# Fitting an antibody to programmed cell death protein 5

A glutamine sits in a short loop between helices of programmed cell death protein 5, from Protostomia. The starting antibody Fv is modelled around this loop, reaching the helices on either side.

Target sequence: MADDELQAIRAQRMAAMRQQQQQSQGDPSQAAQKQEDERKQQEDMKNSILSQVLNQSARARLNTIRIAKPEKAAMVENLLVNMARRGQIGGQLGENELKGLLEQVSQQTKQETTVKFDRRRAALDDEDDD

Starting Fv: VH: EVQLQQSGAELVRPGASVKLSCTTSGFSITSLAIHWVKQRPEQGLEWIGRLVPILSITKYDPKFQGKATITVDTSSNTAYLHLSSLTSEDTAVYYCDGEETAPQDEYWGPGTSVTVSS VL: DIVMTQSPSSLTVTTGEKVTMTCKSSQSLYFSSADINLLTWYQQKPGQSPKLLIYWASNRQSGVPDRFTGSGSGTDFTLSISGVQAEDLAVYYCQNTFSVIWTFGAGTKLELK

All structures and binding effects described here come from computation, not measurement. Binder residues are marked heavy or light and numbered sequentially along each chain; unmarked residues are the target's. Each mutant is built on and compared with the template, the best design so far.

## Heavy CDR3 and light CDR1 along the helices

Do heavy Ser31→Lys, heavy Thr101→Phe and light Ser33→Thr make the binder stick better?

Prediction: No, binding is far worse, and the template stays. Heavy Thr101 originally rests against Asn82 and Met83, while light Ser33 hydrogen-bonds to Ser48 and Gln52. Larger side chains might crowd either spot, but the mutant has no reliable pose to inspect.

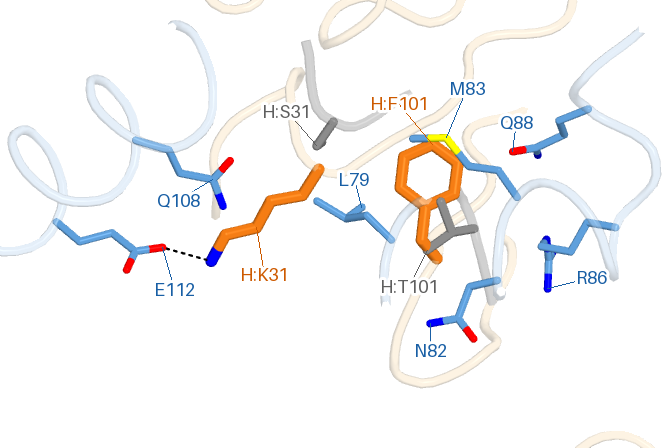
Heavy Thr101→Phe and Ser31→Lys with Asn82, Met83 and Gln108, showing old side chains in gray, new ones in orange and target residues in blue. In every panel, a dashed line is a polar contact in that particular model; some don't hold up in repeat predictions, and the text doesn't count them.

Good or bad for binding: heavy Ala102→Gln, light Ala34→Lys and light Thr97→Tyr?

Prediction: Very bad, so none is kept. All three add bulk, and lysine brings charge where light Ala34 meets hydrophobic Ile49. That mismatch is only a possibility, since the complex cannot be modelled confidently.

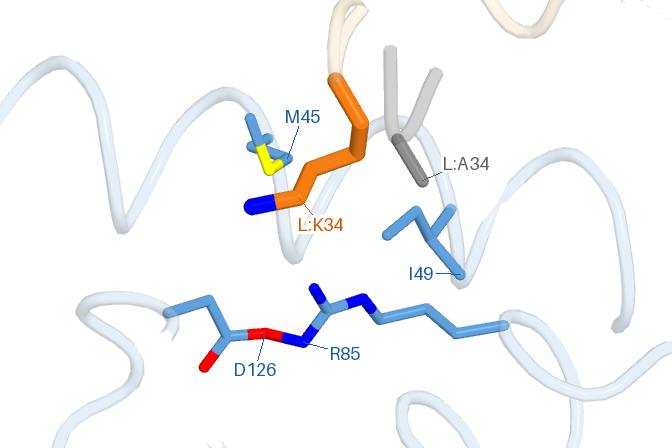
Light Ala34→Lys, laid onto the earlier pose, with Met45, Ile49 and Arg85.

Is this binder improved by heavy Ser28→Thr, Glu100→Ser and Thr101→Lys?

Prediction: It appears not; binding worsens sharply and the template stands. Again no trustworthy pose emerges. Heavy Glu100 bonds to Arg86 through its backbone, which serine could also do, so a long, charged lysine beside Met83 seems the likelier problem.

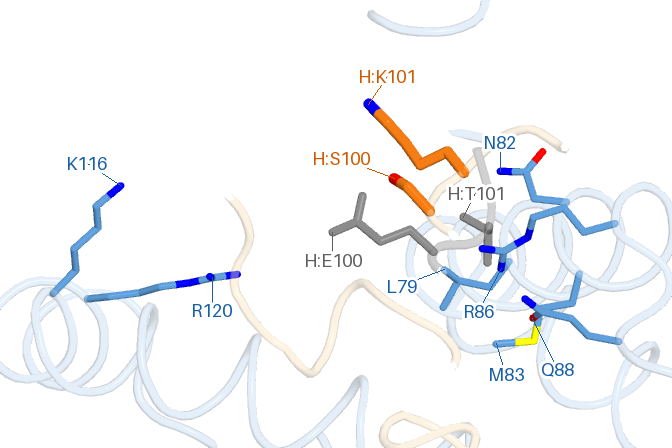
Heavy Thr101→Lys and Glu100→Ser with Asn82, Met83 and Arg86.

## The Ile49 patch and the Gln88 loop

Would heavy Glu106→Asp, light Phe31→Trp and light Ser33→Ala tighten binding?

Prediction: Yes, and this mutant becomes the template. Light Trp31 keeps phenylalanine's contacts with Ile49 and Ala84 and adds a hydrogen bond to Gln52, something its ring NH makes possible. Light Ala33 gives up serine's hydrogen bonds but still lies against Ser48 and Ile49. Heavy position 106 makes no lasting contact either way. Tryptophan plausibly helps, though the edits are not separated.

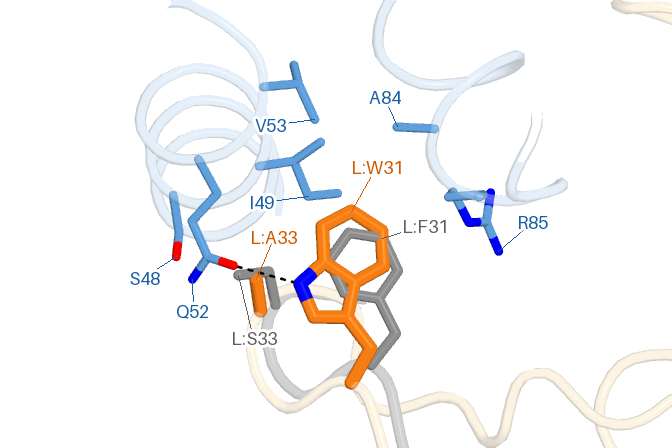
Light Ser33→Ala and Phe31→Trp with Ser48, Ile49, Gln52 and Ala84.

Are heavy Thr30→Ile, Glu99→Gln and Ala102→Ser good or bad for binding?

Prediction: Good, and all three carry forward. Heavy Ile30 settles against the target's Gln104, which threonine only grazes. Heavy Gln99, able to both donate and accept hydrogen bonds, keeps glutamate's bond to Gln88 and adds one to Arg86. Heavy Ser102 gains a backbone bond to Arg86 as heavy Pro103 loses one. Any of these could contribute.

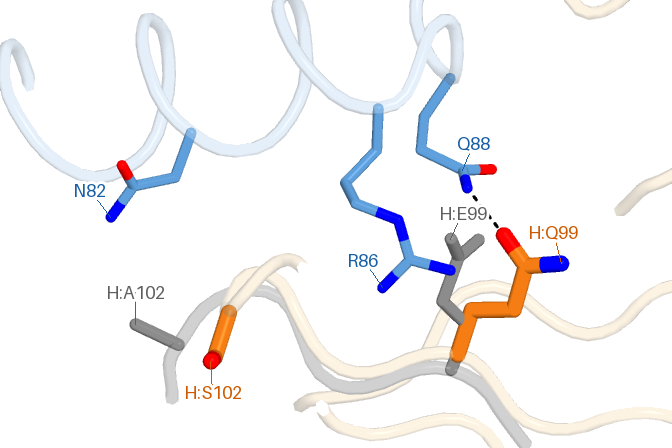
Heavy Glu99→Gln and Ala102→Ser with Asn82, Arg86 and Gln88.

Is the binder improved by heavy Arg50→Gln, light Trp31→Arg and light Leu38→Phe?

Prediction: It appears not; binding weakens, so the template is unchanged. The shorter heavy Gln50 loses arginine's bond to the Gln88 backbone, and light Arg31 abandons the Ile49 patch. Heavy Gln99 and light Trp102 also lose hydrogen bonds to the loop. New contacts from light Phe38 to Arg85 and Gly87 apparently cannot compensate.

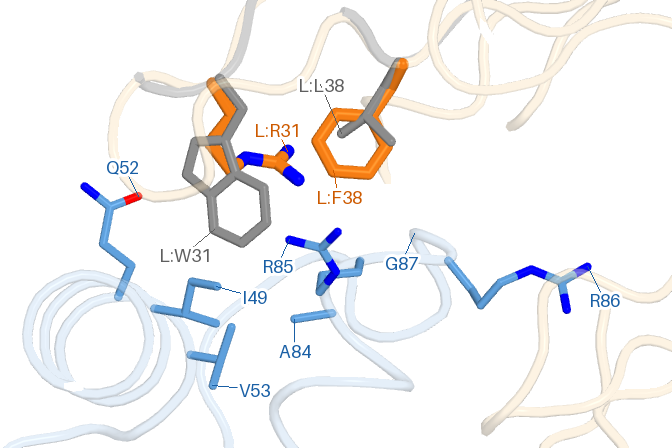
Light Trp31→Arg and Leu38→Phe with Ile49, Gln52, Arg85 and Gly87.

## Around Asn82, Arg86 and Gln52

Does the binder hold on better with heavy Pro103→Thr, light Asn59→Thr and light Val100→Ser?

Prediction: Yes, giving a new template. Heavy Thr103 makes a backbone hydrogen bond to Asn82, and heavy Thr101 and Gln104 bond to it too, while two backbone bonds to Arg86 disappear. Replacing proline frees a backbone NH and may let the loop resettle. Light Ser100 touches Gly90 as valine does, and light position 59 stays out of steady contact.

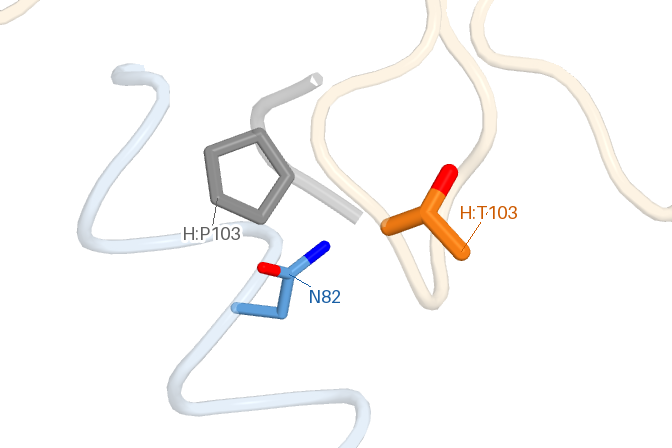
Heavy Pro103→Thr with Asn82, the old binder laid onto the new pose.

Good or bad: heavy Ser31→Asn, heavy Val52→Thr and light Trp31→Phe?

Prediction: Bad, and the edits are dropped. Heavy Asn31 gains a hydrogen bond to Gln108, but light Phe31 loses the Gln52 bond and the Arg85 contact. Heavy position 52 only brushes Met83 and Gln88 in either form, yet heavy His35 loses its Gln88 bond, and heavy Leu55 and Ile57 slip off Ile89 and Leu93, respectively.

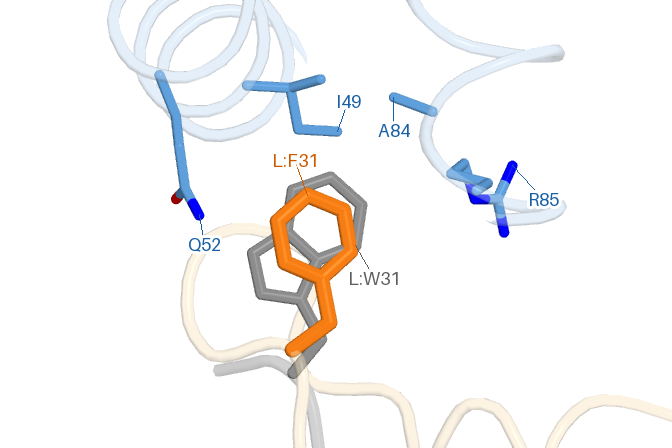
Light Trp31→Phe with Ile49, Gln52, Ala84 and Arg85.

Is the design improved by heavy Thr101→Pro, light Trp31→Met and light Leu38→Phe?

Prediction: It appears not; binding declines and the template remains. Heavy Pro101, which has no backbone NH, still touches Met83, but the backbone bonds from heavy positions 101 and 103 to Asn82 vanish. Light Met31 reaches only Gln52, suggesting that a flexible chain covers this patch less well than a ring. Light Phe38 again adds contacts without a net benefit to the mutant.

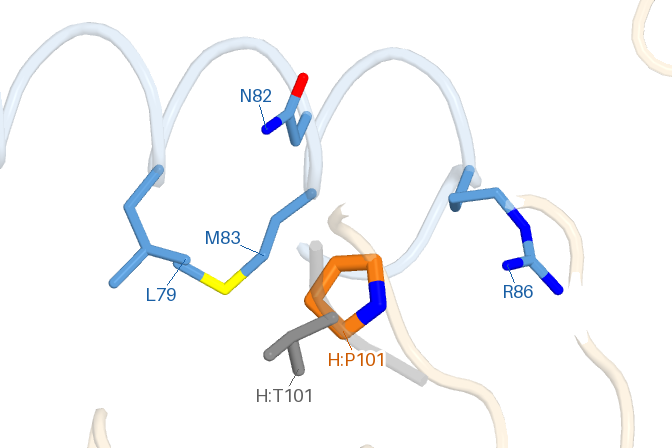
Heavy Thr101→Pro with Asn82, Met83 and Arg86, the old binder laid onto the new pose.

Do heavy Ser31→Asn, heavy Glu100→Ser and light Asp35→Asn strengthen binding?

Prediction: No, binding stays roughly where it was, as does the template. Heavy Ser100 and Asp105 gain backbone bonds to Arg86, while heavy Asn31 and light Asn35 merely skim Gln108 and Met45. Extra hydrogen bonds need not pay, perhaps because they replace bonds to water.

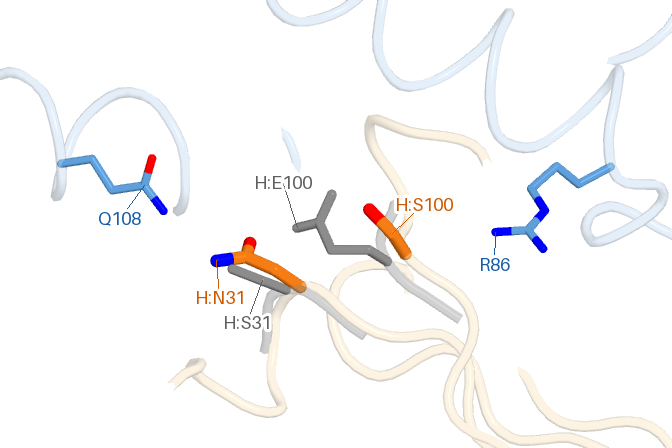
Heavy Glu100→Ser and Ser31→Asn with Arg86 and Gln108.

## The Met83 patch and its neighbours

Are heavy Ser28→Ile, heavy Leu55→Phe and light Trp102→Tyr good or bad for binding?

Prediction: Very bad; none is retained. Heavy Leu55 nestles among Met83, Ile89, Leu93 and Leu101, whereas phenylalanine trades Ile89 for charged Glu97. Light Tyr102 keeps the Gly87 backbone bond and adds one to Arg86, but leaves Gln88. Heavy His35 and Arg50 lose their Gln88 bonds too, so the rings may unsettle the central loop. Heavy position 28 has no stable contact.

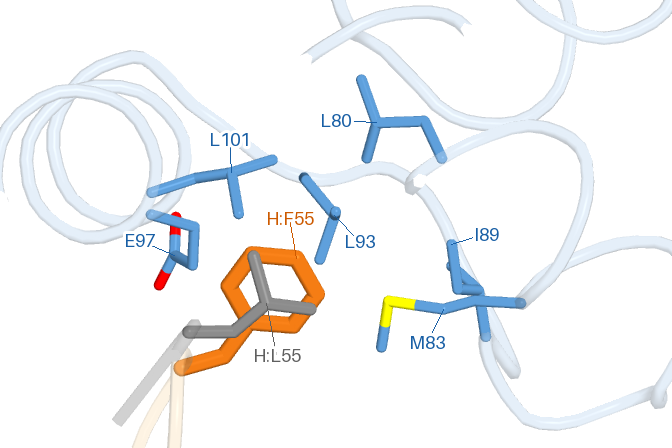
Heavy Leu55→Phe with Met83, Ile89, Leu93, Glu97 and Leu101.

Is the binder improved by heavy Ser56→Gly, heavy Thr103→Ser and light Trp102→His?

Prediction: It appears not; little changes, and the template is kept. Heavy Ser103 preserves the backbone bond to Asn82, and heavy position 56 still has no steady partner. Light His102, which like tryptophan offers a ring NH, maintains the Gly87 bond. Losing its Gln88 contact seems tolerable here.

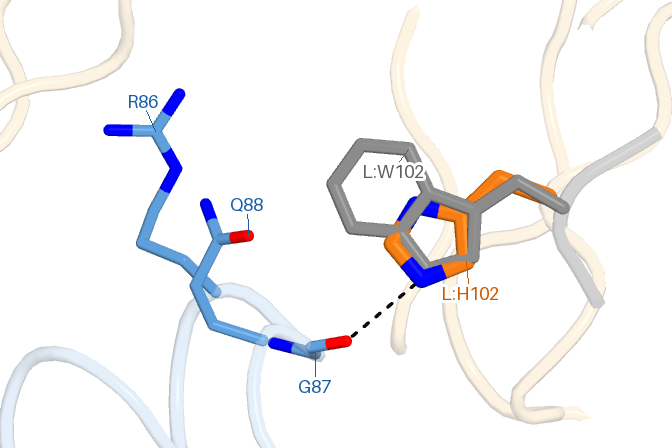
Light Trp102→His with Arg86, Gly87 and Gln88.

Would heavy Ser31→Asn, heavy Thr103→Ser and light Trp31→Phe give a firmer hold?

Prediction: No, binding is about level, so the template stays. Heavy Asn31 bonds to Gln108, heavy Ser103 holds Asn82, and light Phe31 keeps Ile49 and Ala84 but loses Gln52 and Arg85. Two of these edits also occur in the weaker mutant carrying heavy Val52→Thr. That casts suspicion on heavy Thr52 and suggests light Trp31 is not indispensable.

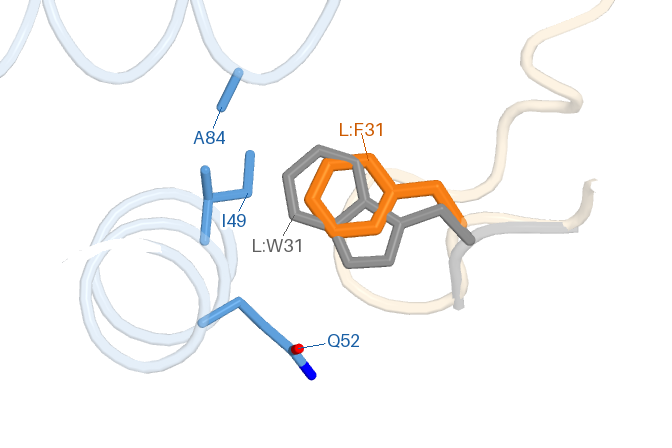
Light Trp31→Phe with Ile49, Gln52 and Ala84, the old binder laid onto the new pose.

Good or bad for binding: heavy Leu55→Tyr, Thr101→Val and Gln104→Trp?

Prediction: Bad, and these are discarded. Like phenylalanine, heavy Tyr55 exchanges Ile89 for Glu97. Heavy Val101 touches Leu79 and Met83, and heavy Trp104 still lies against Arg86, but both lose their hydrogen bonds to Asn82. Greater hydrophobicity seems a poor substitute for that polar network.

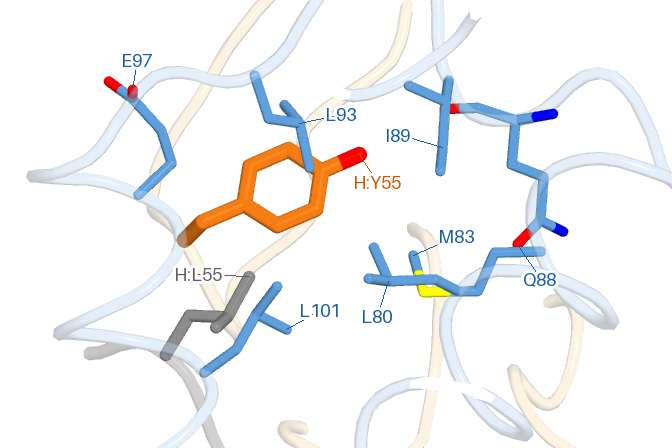
Heavy Leu55→Tyr with Met83, Ile89, Leu93, Glu97 and Leu101.

## What the target asks of a binder

The best design carries heavy Ile30, Gln99, Ser102, Thr103 and Asp106, with light Trp31, Ala33, Thr59 and Ser100. It is predicted to bind far better than the start, with a confidently modelled interface.

Final Fv: VH: EVQLQQSGAELVRPGASVKLSCTTSGFSIISLAIHWVKQRPEQGLEWIGRLVPILSITKYDPKFQGKATITVDTSSNTAYLHLSSLTSEDTAVYYCDGQETSTQDDYWGPGTSVTVSS VL: DIVMTQSPSSLTVTTGEKVTMTCKSSQSLYWSAADINLLTWYQQKPGQSPKLLIYWASTRQSGVPDRFTGSGSGTDFTLSISGVQAEDLAVYYCQNTFSSIWTFGAGTKLELK

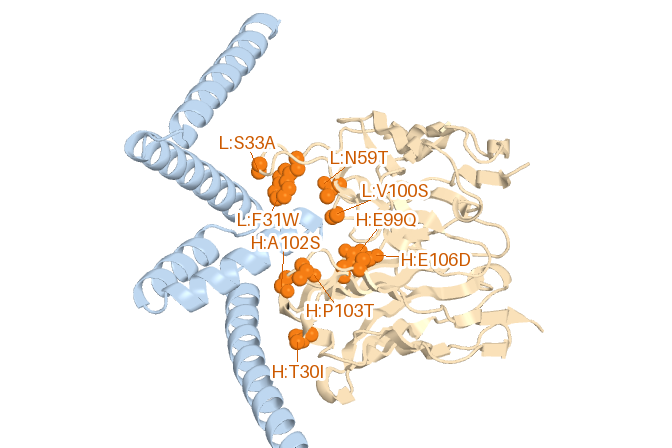
The final complex, with the target pale blue, the binder pale orange and side chains that differ from the start as orange spheres.

Although edits are only tested in groups, the predictions favor hydrogen-bonding partners around the central loop: heavy His35, Arg50 and Gln99 for Gln88, and tryptophan or histidine at light 102 for Gly87. At Asn82 they favor heavy Thr101, threonine or serine at heavy 103, and heavy Gln104.

On the flanks, they favor aliphatic heavy Ile54, Leu55 and Ile57 over the Met83 patch, and tryptophan or possibly phenylalanine at light 31, beside small residues at light 33 and 34, over Ile49. They caution against aromatic rings at heavy 55, replacing heavy Thr101 or Arg50, arginine or methionine at light 31, and gaining peripheral contacts at the expense of the hold on Gln88 and Asn82.